# A minibinder for a Prevotella response regulator

A protein surface that mixes greasy side chains with charged and polar ones poses a chemical problem: a binder has to cover the first kind without stranding the second. The target here, a response regulator transcription factor from Prevotella, offers such a surface along a helix and the loop that follows it. Every structure and binding outcome below comes from computation, with nothing measured.

Target sequence: MNKTIENSARILVVDDHPIVRKGIAALLCHTTAATIAEASCAAEAIDISRKQSVDIAVIDLELPDANGLQLITRLRCTMPKTRIVVYTMHEEPWIIDELQDANVDAIVLKGDDPYELQMAVESVKIGIGYYSSRFKKCADNAPGHLTEREKEVLQMMCDGMSSKLIAEKMCVSENTVEYHRKQILRRIGAKNNVQAVSIALKEGLLPMI

Starting binder, 67 residues: SPETRVYVFSYRPQTGEFRRFVRTIPDGAPLTLRDLGLPDGDYPLRLVFEDPDGNKTPVRVRARIEN

Predicted complex (target, then binder):
Amino acid sequence: MNKTIENSARILVVDDHPIVRKGIAALLCHTTAATIAEASCAAEAIDISRKQSVDIAVIDLELPDANGLQLITRLRCTMPKTRIVVYTMHEEPWIIDELQDANVDAIVLKGDDPYELQMAVESVKIGIGYYSSRFKKCADNAPGHLTEREKEVLQMMCDGMSSKLIAEKMCVSENTVEYHRKQILRRIGAKNNVQAVSIALKEGLLPMI
Amino acid sequence: SPETRVYVFSYRPQTGEFRRFVRTIPDGAPLTLRDLGLPDGDYPLRLVFEDPDGNKTPVRVRARIEN
Repeated sequence: MNKTIENSARILVVDDHPIVRKGIAALLCHTTAATIAEASCAAEAIDISRKQSVDIAVIDLELPDANGLQLITRLRCTMPKTRIVVYTMHEEPWIIDELQDANVDAIVLKGDDPYELQMAVESVKIGIGYYSSRFKKCADNAPGHLTEREKEVLQMMCDGMSSKLIAEKMCVSENTVEYHRKQILRRIGAKNNVQAVSIALKEGLLPMI
Repeated sequence: SPETRVYVFSYRPQTGEFRRFVRTIPDGAPLTLRDLGLPDGDYPLRLVFEDPDGNKTPVRVRARIEN
């Protein structure tokens, strides 16, 4: 259980878009007692984390030098008490699934009203989690939860692999791969493998390219 | 008698105003929103109730404020 930050919070804002990053910093300074450090990339965020205490990190997932989820993993090693707020444009179902598993303290989408970020930071400051209304809607609307095995199979299908090659790569029988393919079709509402690949690409079910 | 700390977060879409309030009330006592000094209106509120042990319970309400 996280305790309330009673005083000014040390907030790190990580976003590579200068206007967005400065807008976030300004919004948060007017919302709560805070001192803001800014980073434009993962490397800067890591450098700041080594030199300063950070209570709350507001992190965009799209960074020029790393995936923001990778940054979060690294920050948890160097700053295990830092509370993490994800603030991202990305609403693809696979990102939504990754974020649900990341155990971050708050998730706000850049498509949300700005007050959702204010709510998130204040909630996190008092030691409670916050998931924005838009994130919850995206999570509720995600296709039936693909298992990790199903995600692996779907990725290889999108790479154009046959069941035989998938089975070899996964060290399983072809019957096991066909079972996963059938479950994928059922869960995403595809009639055949070609349609499943089309849906996966069109709806962003996987981290493609 | 035990007391509860209540955080009230309000947002007024018409103006973009975000407000934070902290109150301490006896456990089980009603929270009076009228005393927050909010203008008349319908508000999406986030309430967070903290018991003496530090356990926090969030509640979303929509409240009509009439002063």

The starting design has no reliable predicted pose on the target. Each trial mutates the best design so far and is compared with it.

## Binder strands 2 and 3 against the target helix

In trial 1, what happens to predicted binding with Phe18→Gln is that it goes down. A polar amide replaces an aromatic ring on the binder's second strand. Neither version docks convincingly, so contacts cannot explain the drop, and Phe18 stays.

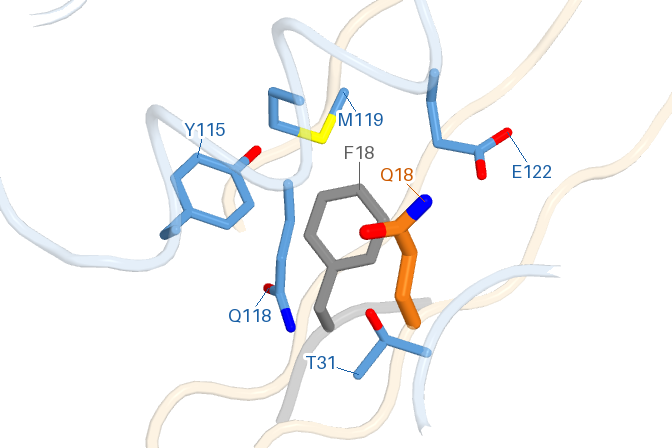
Phe18→Gln near target Thr31, Gln118, Met119 and Glu122, with the old side chain gray, the new one orange and target residues blue. In every panel, a dashed line is a polar contact in that particular model; some don't hold up in repeat predictions, and the text doesn't count them.

In trial 2, the variant Phe18→Tyr + Arg46→Leu is predicted to bind about as well as the starting design. It does acquire a definite pose, with Tyr18 against target Thr31, Gln118 and Glu122, and Leu46, on strand 3, against target Met119 and Tyr130. With no overall gain, neither mutation is kept.

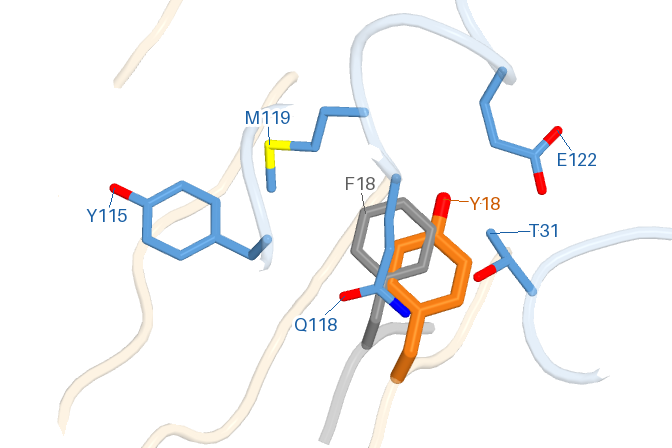
Phe18→Tyr near target Thr31, Gln118 and Glu122.

Binding after Arg46→Asn, in trial 3, is predicted to be stronger. The binder now settles into place, with Asn46 resting on target Met119. A short, neutral side chain probably suits this nonpolar neighbor better than a long, charged one. Asn46 is carried forward.

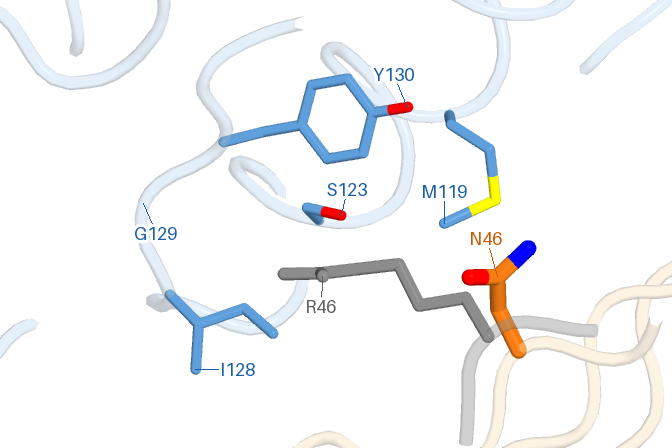
Arg46→Asn near target Met119, Ser123 and Tyr130.

With Arg20→Tyr in trial 4, predicted binding falls sharply. Binder Arg20, on strand 2, forms a salt bridge with target Glu122, and the tyrosine variant has no dependable pose. The lost charge pair, the rigid bulk of the ring, or both may be responsible. Arg20 stays.

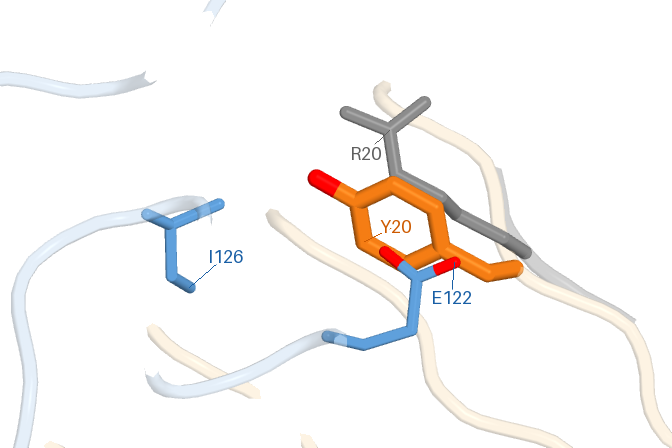
Arg20→Tyr, laid onto the earlier design's pose, near target Glu122 and Ile126.

## Around target Ile126 and Met119

Trial 5, Lys56→Leu + Arg60→Phe, gives a weaker predicted binder whose placement is uncertain. Both positions lie on strand 4. Binder Lys56 hydrogen-bonds to the backbone of target Ile126 and lies against Ile126 and Ile128, while Arg60 only grazes target Tyr130 and Ser133. Leucine cannot make that side-chain hydrogen bond, a plausible cost, though either mutation could be to blame. Both are dropped.

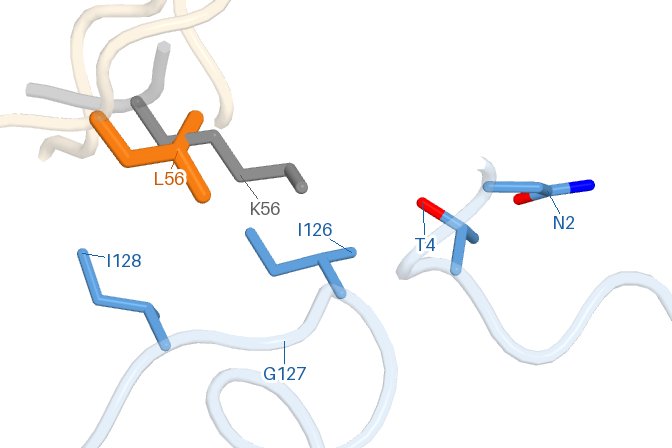
Lys56→Leu near target Thr4, Ile126 and Ile128.

Binding after Asn46→Lys + Asn55→Phe, in trial 6, is predicted to be weaker, again without a clear pose. Binder Asn55 only brushes target Met1, whereas Asn46 sits on target Met119. Lysine restores a long, positive side chain like the original arginine, which may be the trouble, but it is not tested alone. Both asparagines remain.

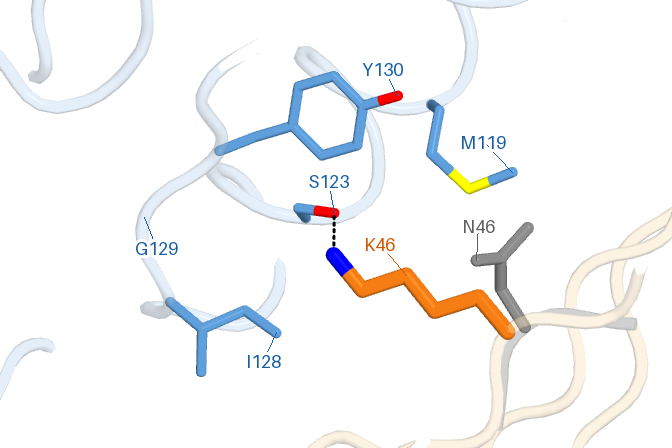
Asn46→Lys near target Met119, Ser123 and Tyr130.

In trial 7, Phe9→Leu raises predicted binding. On strand 1, leucine touches the same target residues as the ring it replaces: Met119, Glu122 and Ile126. Elsewhere, binder Arg20 gains packing against target Glu122, Pro44 meets target Tyr115, and Lys56 adds a hydrogen bond to target Thr4. The smaller side chain may let the sheet sit closer. Leu9 is adopted.

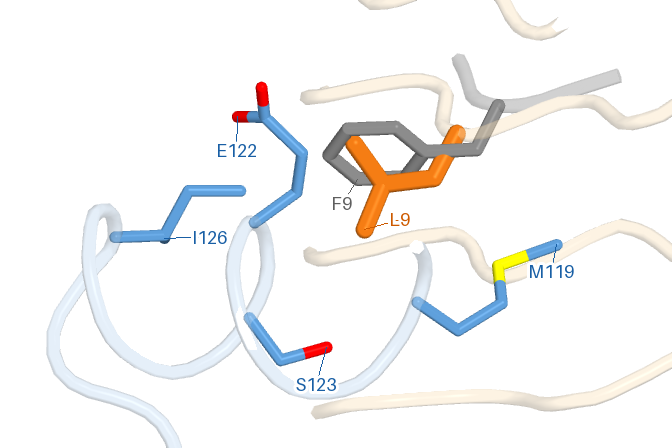
Phe9→Leu near target Met119, Glu122 and Ile126.

As a variant of the best design so far, Lys56→Arg in trial 8 is a far weaker predicted binder, with no trustworthy pose. The lysine hydrogen-bonds to target Thr4 and the Ile126 backbone while lying along Ile126 and Ile128. Arginine keeps the charge, so the size and geometry of lysine's tip seem to matter. Lys56 stays.

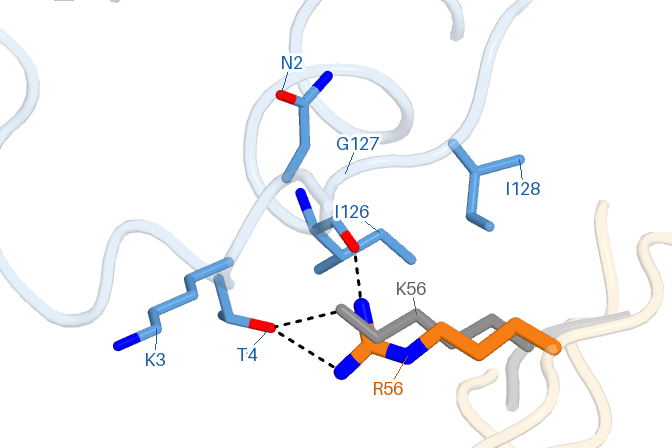
Lys56→Arg near target Thr4, Ile126 and Ile128.

Binding after Val48→Ile, in trial 9, is expected to be weaker. This strand 3 residue keeps its contacts with target Ile126 and Ile128 and also reaches Ser123. However, binder Arg20 loses its packing on target Glu122, and Lys56 comes away from target Ile128. The extra carbon may wedge the surfaces apart, and valine is retained.

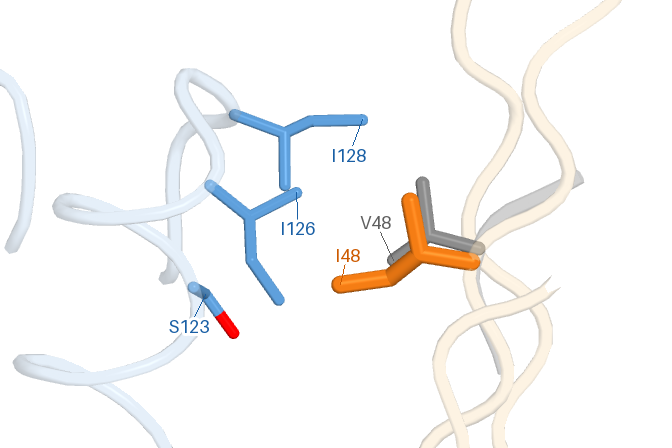
Val48→Ile near target Ser123, Ile126 and Ile128.

With Tyr7→Asp in trial 10, predicted binding drops steeply and the pose becomes unreliable. Binder Tyr7, on strand 1, covers target Ile126 and hydrogen-bonds to target Thr4. Aspartate is probably too short for either job, and it brings a charge next to a greasy side chain. Tyr7 stays.

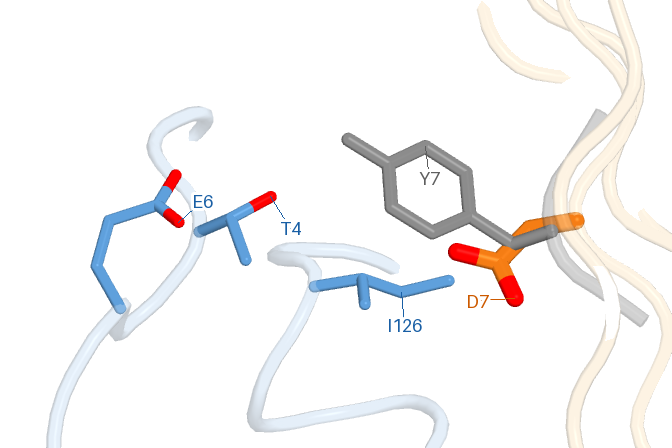
Tyr7→Asp near target Thr4, Glu6 and Ile126.

Trial 11, Leu9→Ile + Arg60→Val, yields a much weaker predicted binder that no longer docks clearly. Isoleucine branches nearer the backbone than leucine and may fit poorly among target Met119, Glu122 and Ile126. Valine removes an arginine that, despite the like charge of nearby target Lys136, lies on target Tyr130 and hydrogen-bonds to the Tyr131 backbone. The effects cannot be separated, and neither mutation is kept.

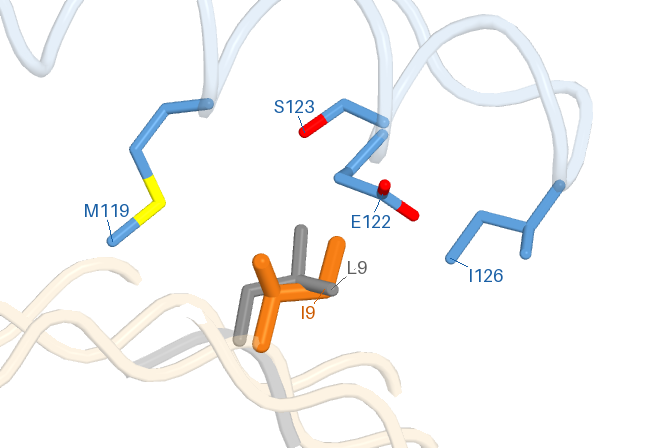
Leu9→Ile near target Met119, Glu122 and Ile126.

## Around target Glu122

Binding after Arg20→Ser + Ala29→Ser + Leu33→Ala, in trial 12, is predicted to be about the same. Binder Ser20 still touches target Glu122, with a hydrogen bond replacing the salt bridge, and no positive charge is left at this position near target Lys125. Binder loop positions 29 and 33 make no lasting target contact. The salt bridge thus looks dispensable, which points to bulk as tyrosine's problem in trial 4. The set is not adopted.

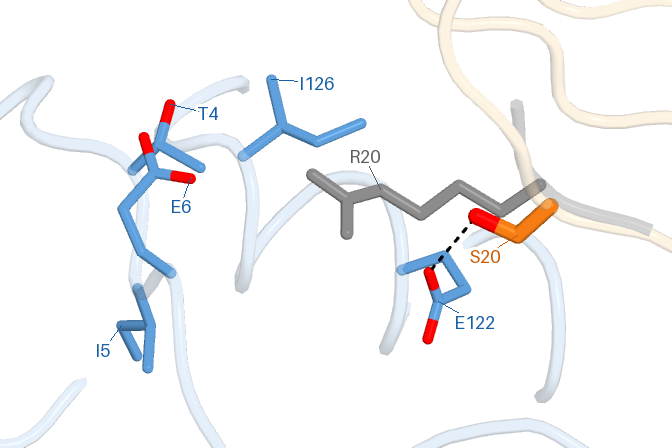
Arg20→Ser near target Glu122 and Ile126.

In trial 13, Phe18→Val + Arg62→Tyr sends predicted binding far down and leaves no convincing pose. Binder Phe18 spans target Thr31, Gln118, Met119 and Glu122, while Arg62, on strand 4, only skims target Tyr115. Losing the broad ring is the likelier cause, although the pair does not isolate it. Both are discarded.

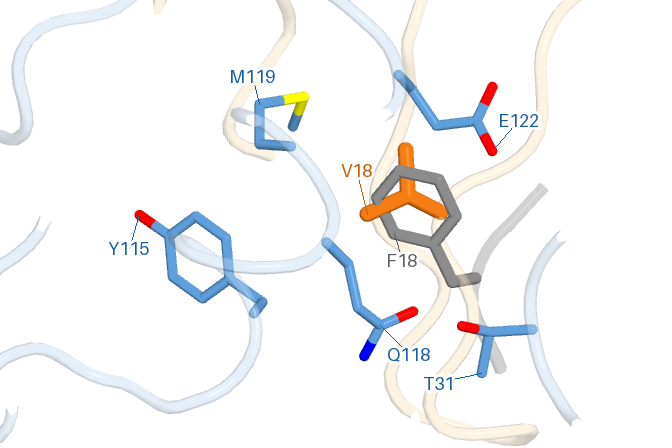
Phe18→Val near target Thr31, Gln118, Met119 and Glu122.

The variant in trial 14, Glu3→Leu + Arg20→Ser, is a stronger predicted binder. Ser20 again trades the salt bridge for a hydrogen bond to target Glu122, and binder position 3, on strand 1, has no persistent target contact in either form. Since Ser20 brought no net gain with different companions, the contacts do not explain this one. Both mutations are carried forward.

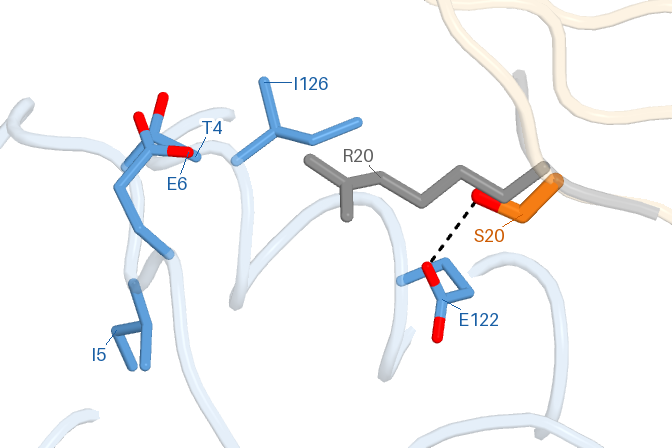
Arg20→Ser near target Glu122 and Ile126.

## The binder's loops and strands 1 and 4

Binding after Asp27→Tyr + Ala29→Ser, in trial 15, is predicted to be essentially unchanged. Both binder loop positions stay clear of the target before and after, consistent with little effect. Neither mutation is kept.

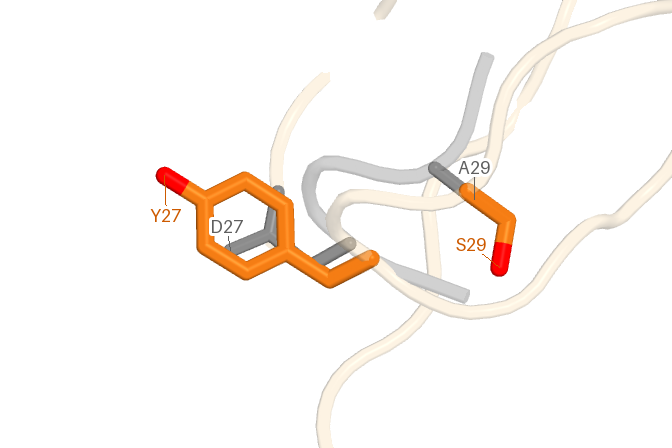
Asp27→Tyr + Ala29→Ser, with no target residue close enough to draw.

With Ala29→Ser alone in trial 16, predicted binding stays about where it is. The added hydroxyl finds no steady partner on the target, and the binder keeps Ala29.

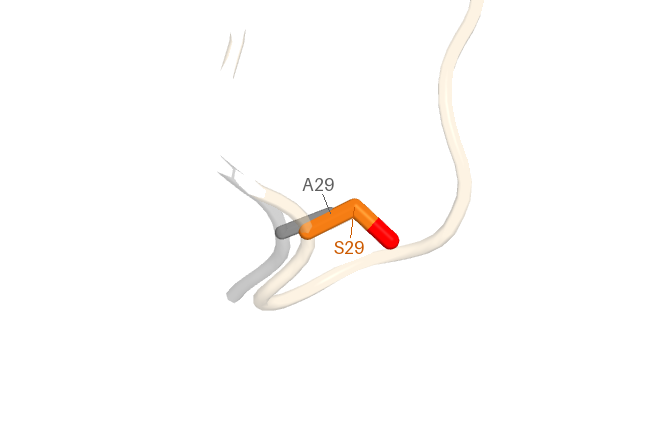
Ala29→Ser, with no target residue close enough to draw.

Trial 17, Leu9→Met + Pro13→Glu, produces a stronger predicted binder. Met9 keeps target Met119 and Glu122 as neighbors but touches Ser123 in place of Ile126. Binder Asn46 gains a hydrogen bond to target Ser123, while Tyr7 loses its bond to target Thr4 and Lys56 stops packing on target Ile126. Flexible methionine may allow a better seating, though Glu13, in a loop without regular target contact, could also contribute. Both are adopted.

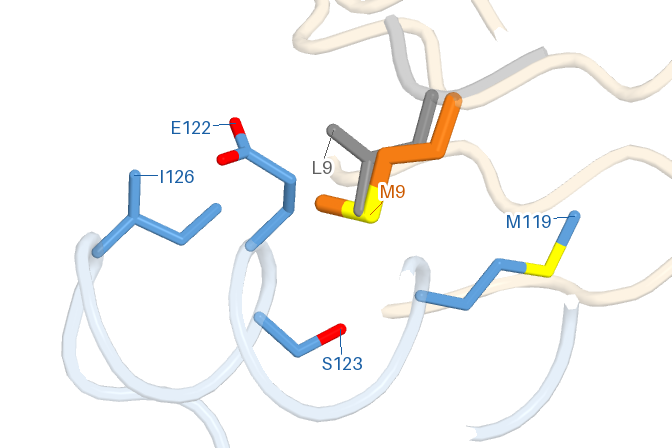
Leu9→Met near target Met119, Glu122, Ser123 and Ile126.

Binding after Asp27→Tyr + Leu33→Ala + Val59→Glu, in trial 18, is predicted to be stronger. None of these binder positions, two in loops and one on strand 4, holds a target contact before or after. Binder Asn46 exchanges its hydrogen bond to target Ser123 for packing on Tyr130. The effect is presumably indirect and cannot be assigned to one mutation. All three are kept.

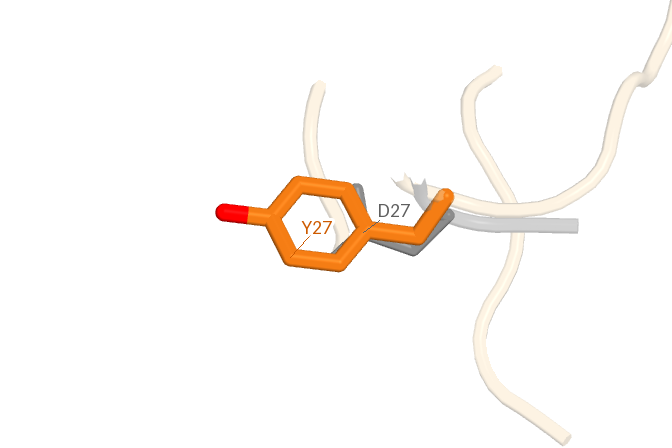
Asp27→Tyr, with no target residue close enough to draw.

## The assembled interface

The design from trial 18 is the best overall, with far stronger predicted binding than the start and a well-defined modelled interface. It carries Glu3→Leu + Phe9→Met + Pro13→Glu + Arg20→Ser + Asp27→Tyr + Leu33→Ala + Arg46→Asn + Val59→Glu.

Final binder: SPLTRVYVMSYREQTGEFRSFVRTIPYGAPLTARDLGLPDGDYPLNLVFEDPDGNKTPERVRARIEN

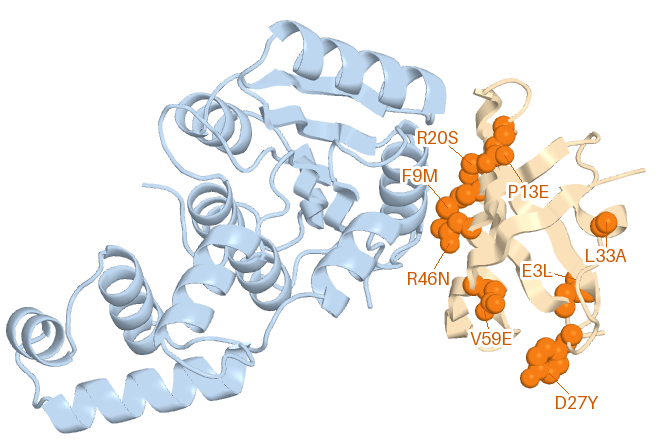
The whole final complex, with the target pale blue, the binder pale orange and side chains that differ from the start as orange spheres.

The predictions favor a sheet that lays mostly uncharged side chains across target Met119, Ile126 and Ile128. On the binder, that means an aromatic ring at 18, leucine or methionine at 9, a compact neutral residue such as asparagine at 46, valine at 48 and tyrosine at 7. Binder Tyr11 and Pro44 cover target Tyr115, and Pro58 adds to the cover on Ile128.

Around this patch, the models favor well-placed hydrogen-bond donors. Binder Ser20 suffices for target Glu122, and Lys56 reaches target Thr4 and the Ile126 backbone. Binder Arg60 forms a salt bridge with target Glu116 and hydrogen-bonds to Tyr130 and the Tyr131 backbone.

The predictions argue against tyrosine at binder position 20, aspartate at 7, glutamine at 18, arginine at 46, and even the conservative Val48→Ile and Lys56→Arg. On the weaker evidence of paired mutations, they also disfavor isoleucine at 9, valine at 18, lysine at 46, and nonpolar replacements for Lys56 or Arg60.